The target was a bacterial protein containing a DUF433 domain, a domain of unknown function. Its binding site was largely helical, with aromatic and aliphatic side chains set among many arginines and lysines.

Target sequence: MKLEDYFDFLSEDDIRIKGTRVGIETVLYDYIHRQRSPETIASTYPSLTLEQVYATILYYLHNKEAVSKYLSEWLEWGREVRKQQETDPSPLRQKLRKVKAEKTSQRRTA

Starting binder, a 66-residue miniprotein with three helices: MIEQLMEIMLDLAYDLAKKYGITPSKATALFFQEVDEIMPEEDDEDVYEIFYLIFEKMREIFEELR

Every structure here, and every gain, loss or tie in binding, was computed rather than measured. Each trial made substitutions in the reference, meaning the best binder so far, and was compared with it.

Following K18E + L53E in trial 1, the complex showed improved predicted binding. On the binder's first helix, Lys18 had made no steady contact, whereas Glu18 formed a salt bridge with target Arg21. On the third helix, Glu53 kept Leu53's packing against target Leu92 and Leu96, gave up Lys95 and added a salt bridge to Arg93. Acids plausibly suited this basic surface, though neither was tested alone. The pair became the reference.

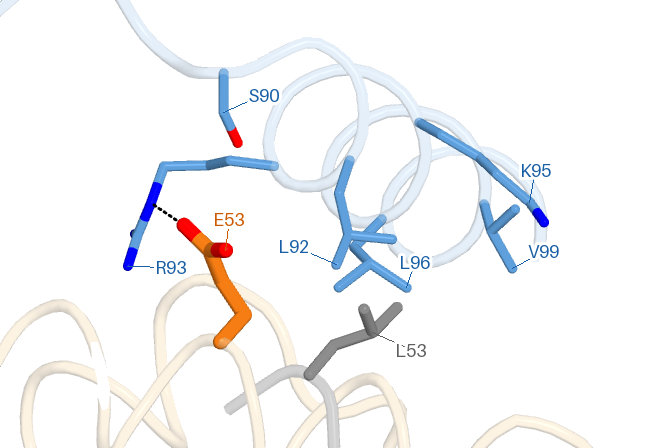
L53E near target Leu92, Arg93, Lys95 and Leu96, with the old side chain gray, the new one orange and target residues blue. Throughout, dashed lines are the polar contacts of just the one model drawn; the text counts only contacts that most of the models share.

In trial 2, D15E + M39H presumably made the binder inferior to the reference. The binder's Asp15 had formed a salt bridge with target Arg21, which the longer Glu15 hardly reached, so keeping the charge did not keep the contact. In the loop after the second helix, His39 also lost the backbone hydrogen bond that Met39 had made to target Lys100.

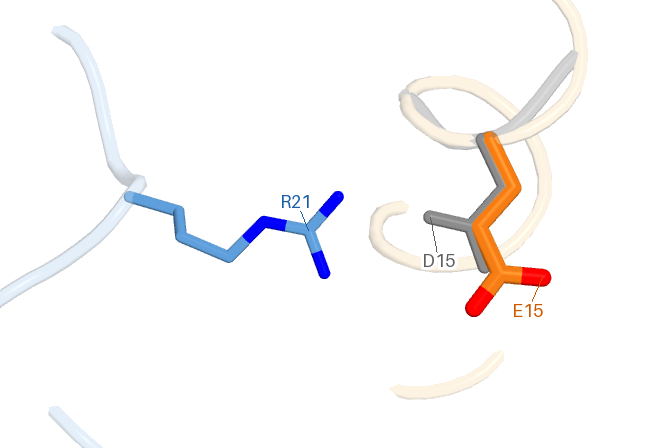
D15E beside target Arg21.

Trial 3 introduced L30M + D36V, and predicted binding worsened sharply. The variant could not be placed on the target with confidence. In the reference's second helix, Leu30 had rested on target Trp77, Gly78, Val81 and Arg82, while Asp36 hydrogen-bonded to target Tyr29 and His33 and paired with Arg34. Valine cannot make those polar side-chain interactions, which may explain the drop, but the methionine could also have contributed.

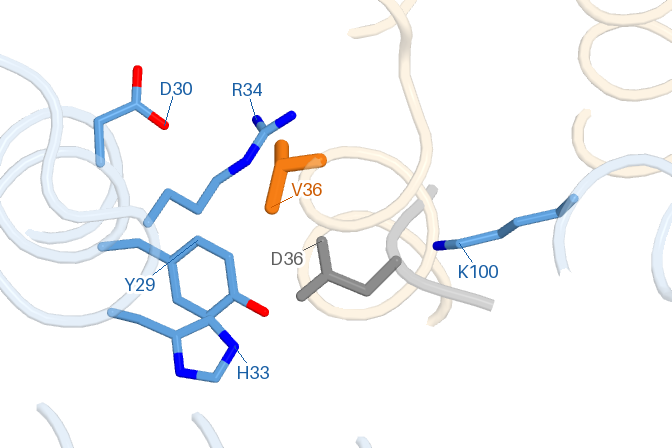
D36V near target Tyr29, His33, Arg34 and Lys100, with the variant laid onto the earlier design's pose.

With E34F + I61K in trial 4, the complex was expected to be less stable. The binder's Phe34 lay against target Arg82, replacing Glu34's salt bridges to Arg82 and Arg93. On the third helix, Ile61 had packed against target Val81, Arg82 and Gln85. Lys61 added a hydrogen bond to Val81's backbone but lost Arg82, and it brought positive charge to an already basic region.

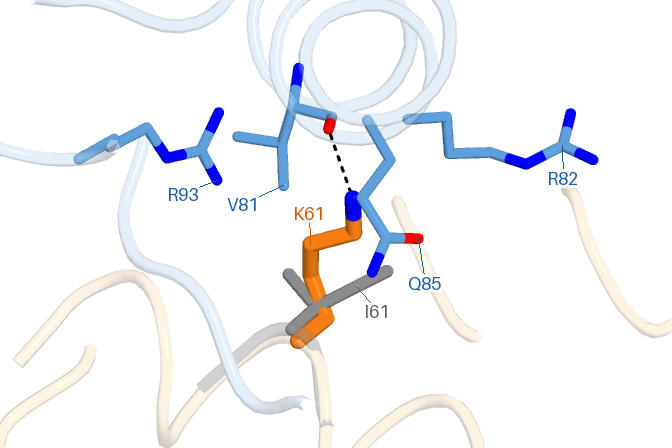
I61K near target Val81, Arg82, Gln85 and Arg93, with the old binder laid onto the new pose.

The E34F variant of trial 5, modelled with the target, seemed no different from the reference as a binder. Phe34 again traded the salt bridges for contact with target Arg82, and an aromatic ring lying against arginine may have offset the loss. This pointed to I61K as the likely liability in the previous pair.

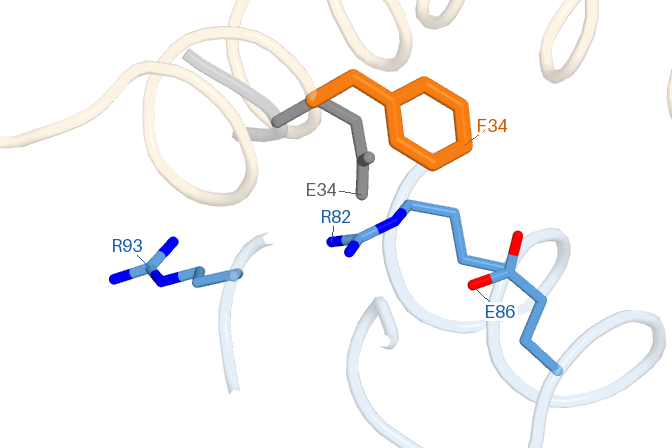
E34F beside target Arg82, Glu86 and Arg93.

Following E42Y in trial 6, computed binding was essentially unchanged. This binder loop position exchanged a salt bridge with target Arg107 for packing against Lys103, suggesting that the particular contact mattered little there.

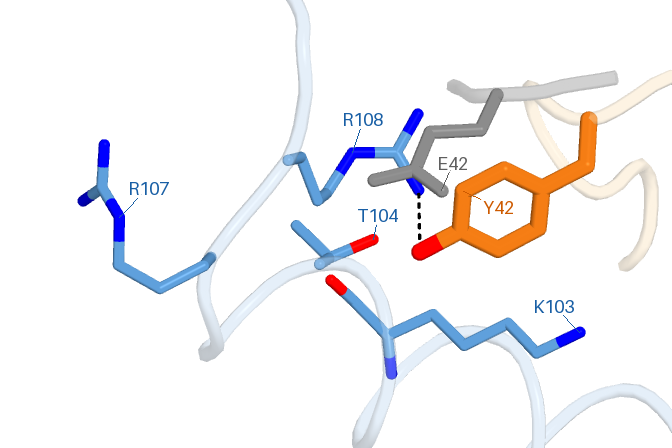
E42Y near target Lys103 and Arg107.

In trial 7, Y14F + L30K left the binder far inferior to the reference in the prediction. Without tyrosine's hydroxyl, the binder's Phe14 still leaned on target Arg21 but no longer hydrogen-bonded to its backbone. Lys30 retained only target Val81 from the patch Leu30 had covered. A positive charge between a tryptophan and an arginine was a plausible cause, although the substitutions were not separated.

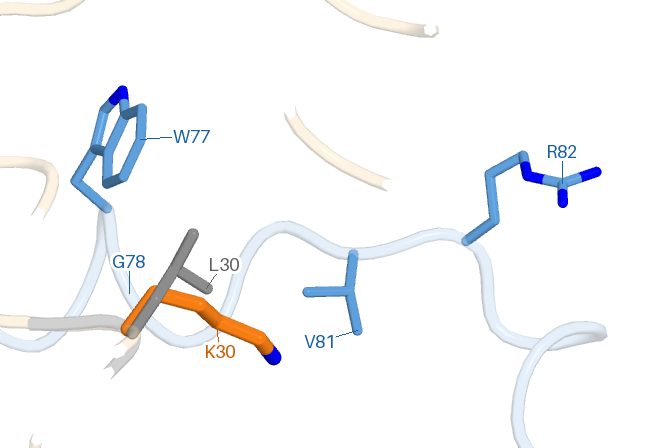
L30K among target Trp77, Gly78, Val81 and Arg82.

Trial 8 introduced D46E, and predicted binding held. In the binder's loop, Asp46 had only grazed target Lys95, and the longer Glu46 formed a salt bridge with it. Exposed ion pairs compete with water, which may be why this one brought no clear benefit. The reference kept Asp46.

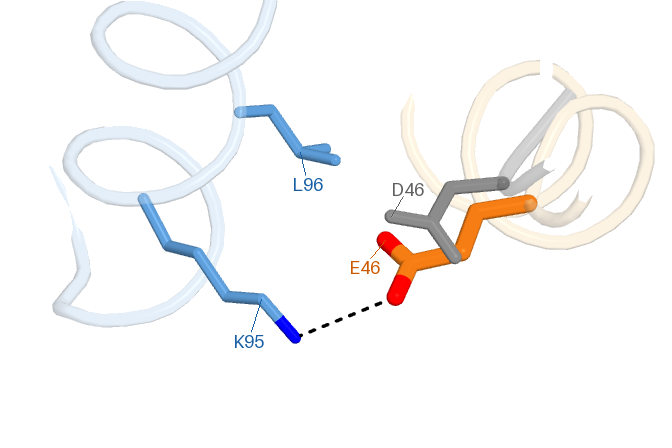
D46E beside target Lys95 and Leu96.

With L30I + E64S in trial 9, the complex was expected to be more stable. The binder's Ile30 stayed on target Trp77, Val81 and Arg82 while losing Gly78. Near the end of the third helix, Ser64 settled against target Gln85, which Glu64 had scarcely contacted. The binder's Gln33 also gained a hydrogen bond to target Arg82. These modest shifts did not reveal which substitution helped, and both were carried forward.

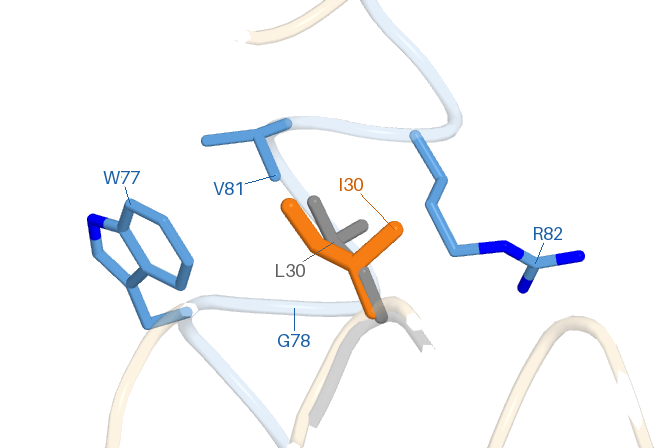
L30I among target Trp77, Gly78, Val81 and Arg82.

The E34G variant of trial 10 was modelled as a much weaker binder. Glycine gave up the salt bridges to target Arg82 and Arg93, and the binder's Ile30 lost contact with target Val81. Since phenylalanine had been tolerated here, lost charge alone was an unlikely explanation. Glycine probably left Arg82 uncovered and loosened the binder's second helix.

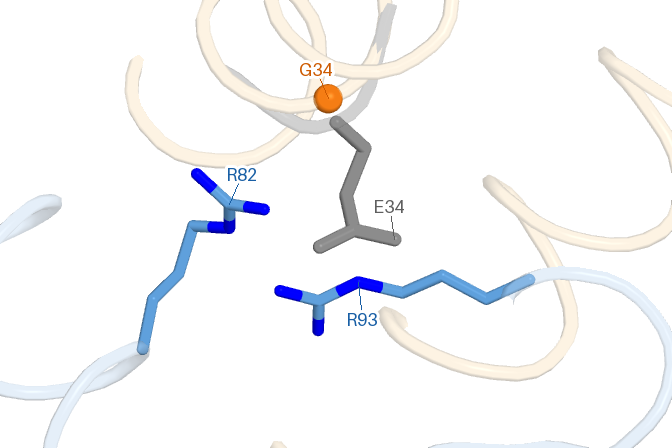
E34G beside target Arg82 and Arg93.

Following T28S in trial 11, the complex showed improved predicted binding. On the second helix, Thr28 had hydrogen-bonded to target Glu25 and Trp74. Ser28 kept the bond to Trp74, while the binder's Ser25 took over Glu25. The binder's Asp11 gained a backbone hydrogen bond to target Arg21, as Tyr14 lost its own bond to that residue. Removing a methyl group may have let the helices seat more comfortably. This variant became the reference.

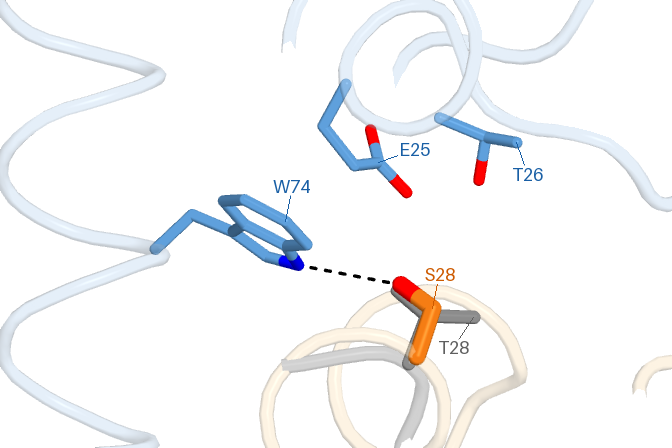
T28S near target Glu25, Thr26 and Trp74.

In trial 12, A29W presumably made the binder far inferior to the reference. The binder's Ala29 had nestled against target Trp74 and Trp77. Trp29 touched Trp74, Leu75 and Gly78 instead, and contacts elsewhere disappeared, including binder Leu10 with target Tyr45 and binder Asp11 with target Arg21. The large ring probably disturbed a close fit between helices.

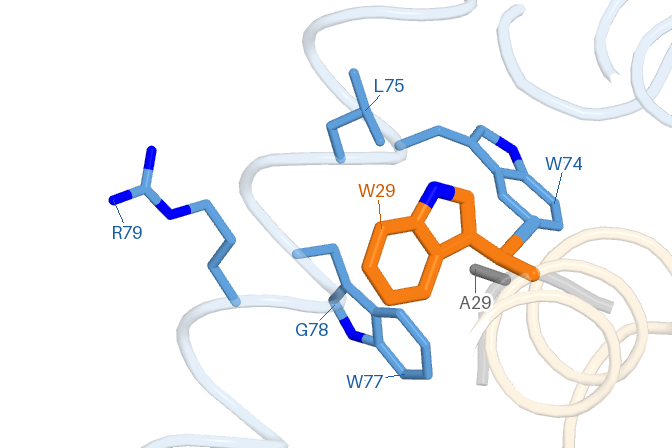
A29W among target Trp74, Leu75, Trp77 and Gly78.

Trial 13 introduced E34I + I38F, and predicted binding worsened greatly. The binder's Ile34 touched target Arg82 without forming salt bridges, while Phe38, at the end of the second helix, added target Arg93 to the existing contact with Leu96. Since Phe34 had made a similar trade harmlessly, the cause might have been isoleucine's branched shape or the extra bulk at position 38.

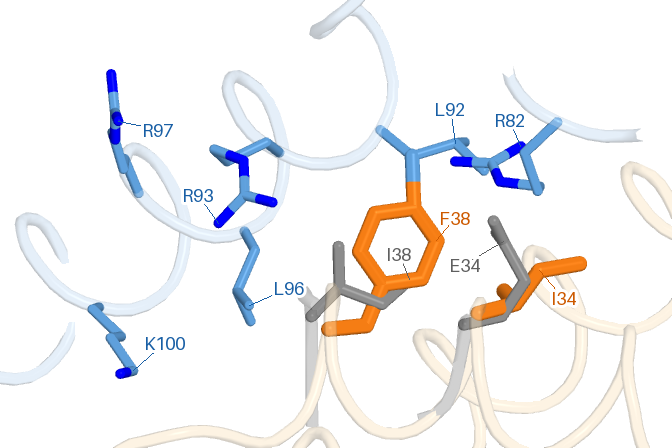
E34I + I38F near target Arg82, Arg93 and Leu96.

With A29F + E53L in trial 14, the complex was expected to be much less stable. The binder's Phe29 contacted the same target residues as Trp29 had, suggesting similar crowding. Restoring leucine at binder position 53 removed a hydrogen bond to target Ser90 and the salt bridge to Arg93, leaving only packing on Leu96. Either change could have hurt.

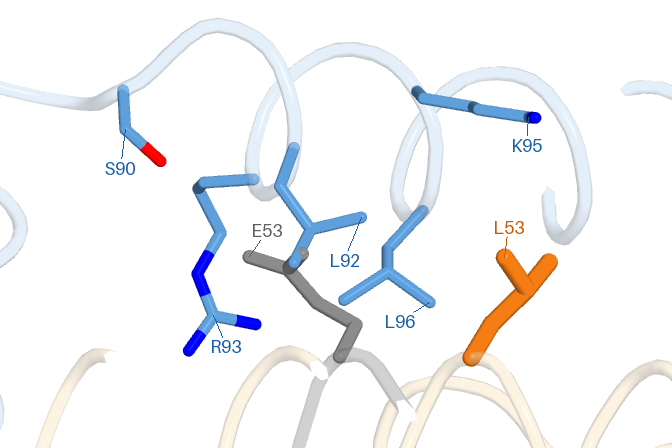
E53L near target Ser90, Leu92, Arg93 and Leu96.

The Q33D + E49K variant of trial 15 was modelled as a weaker binder. The binder's Gln33 had hydrogen-bonded to the target backbone at Leu75 and Arg79, and the shorter Asp33 replaced those bonds with salt bridges to Arg79 and Arg82. On the third helix, Lys49 lost Glu49's salt bridge to target Lys95 and most of its contact with Leu92. The new ion pairs apparently did not cover the combined losses.

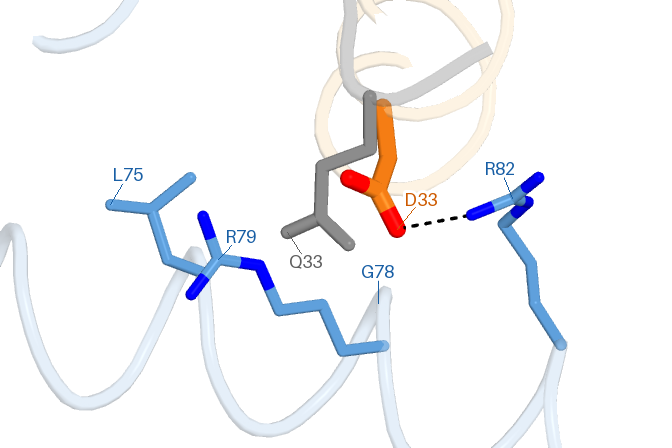
Q33D near target Leu75, Gly78, Arg79 and Arg82.

Following V35I + E41L in trial 16, computed binding was about the same. The binder's Val35 had been marginal to the interface, and Ile35 gained a backbone hydrogen bond to target Lys100. In the loop, Leu41 swapped Glu41's salt bridge to target Arg36 for packing against Lys100 and Arg107. Gains and losses seemed to balance, and the reference stayed.

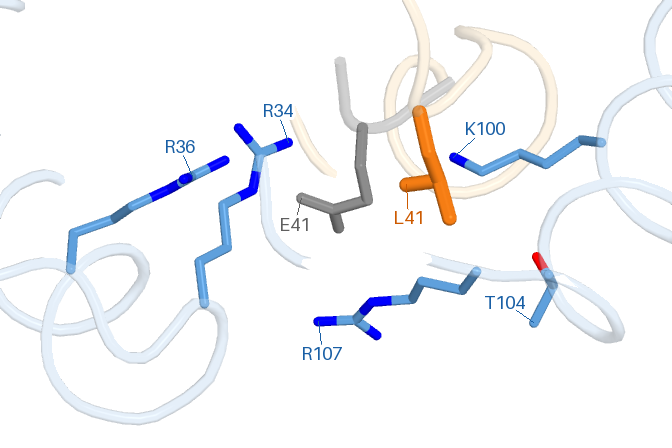
E41L near target Arg36, Lys100 and Arg107.

In trial 17, K26F + I61Y left the binder far inferior to the reference in the prediction. The binder's Phe26 lay on target Trp77, as Lys26 had, but Tyr61 kept only target Val81, losing Arg82 and Gln85. The binding pose shifted, perhaps because one or both rings did not fit.

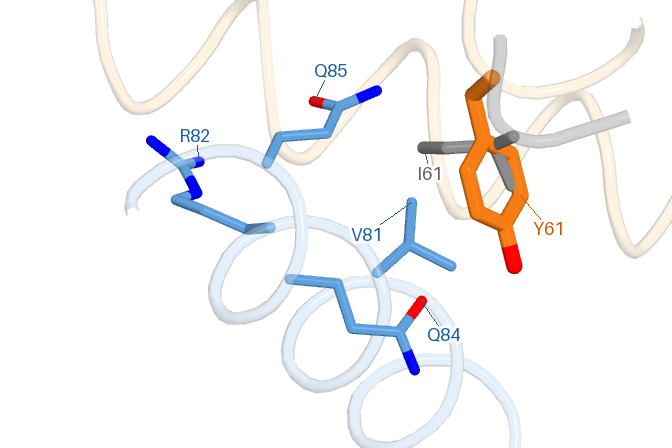
I61Y near target Val81, Arg82 and Gln85.

Trial 18 introduced A29F + D46T, and predicted binding worsened sharply. The binder's Phe29 reached target Glu25, Tyr70, Leu71, Trp74 and Leu75, yet binder Met6 and Leu10 both lost target Tyr45. Thr46 made no steady contact, but Asp46 had contributed little visible contact either. Given the A29W result, bulk at position 29 was the likelier cause.

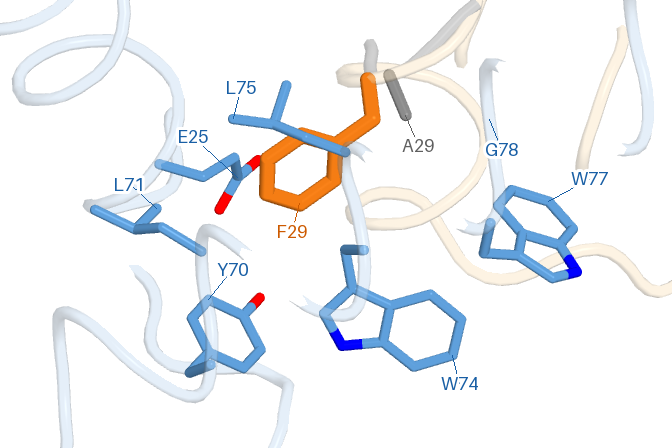
A29F among target Glu25, Tyr70, Leu71, Trp74 and Leu75.

The best design overall came from trial 11. It carried K18E + T28S + L30I + L53E + E64S and was predicted to bind far better than the starting design, with a confidently modelled interface.

Final sequence: MIEQLMEIMLDLAYDLAEKYGITPSKASAIFFQEVDEIMPEEDDEDVYEIFYEIFEKMREIFESLR

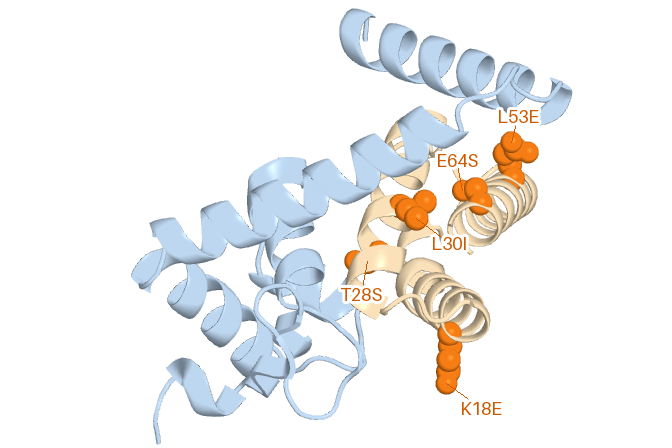
The final complex, with the target pale blue, the binder pale orange and the side chains that differ from the start shown as orange spheres.

For this target, the predictions favored a close fit between the binder's second helix and the surface around target Trp74 and Trp77. That meant serine at binder position 28, a small alanine at 29 and a branched aliphatic residue at 30. The binder's Ile61 covered target Val81 nearby, while Met6 and Leu10 rested on target Tyr45.

Around this core, the favored design placed binder Asp11 and Asp15 at target Arg21, and binder Glu34, Glu37 and Glu53 at target Arg93, although position 34 also accepted phenylalanine. The binder's Gln33 hydrogen-bonded to the target backbone, and its Asp36 to target Tyr29 and His33. Much of this evidence came from paired substitutions or from contacts alone.

The clearest things to avoid were a large aromatic at binder position 29 and glycine at 34. Lysine at 30, 49 or 61 was also suspect, though each was tested only in a pair. The substitutions tried at loop positions 41 and 42, and an added salt bridge at 46, offered no clear predicted gain.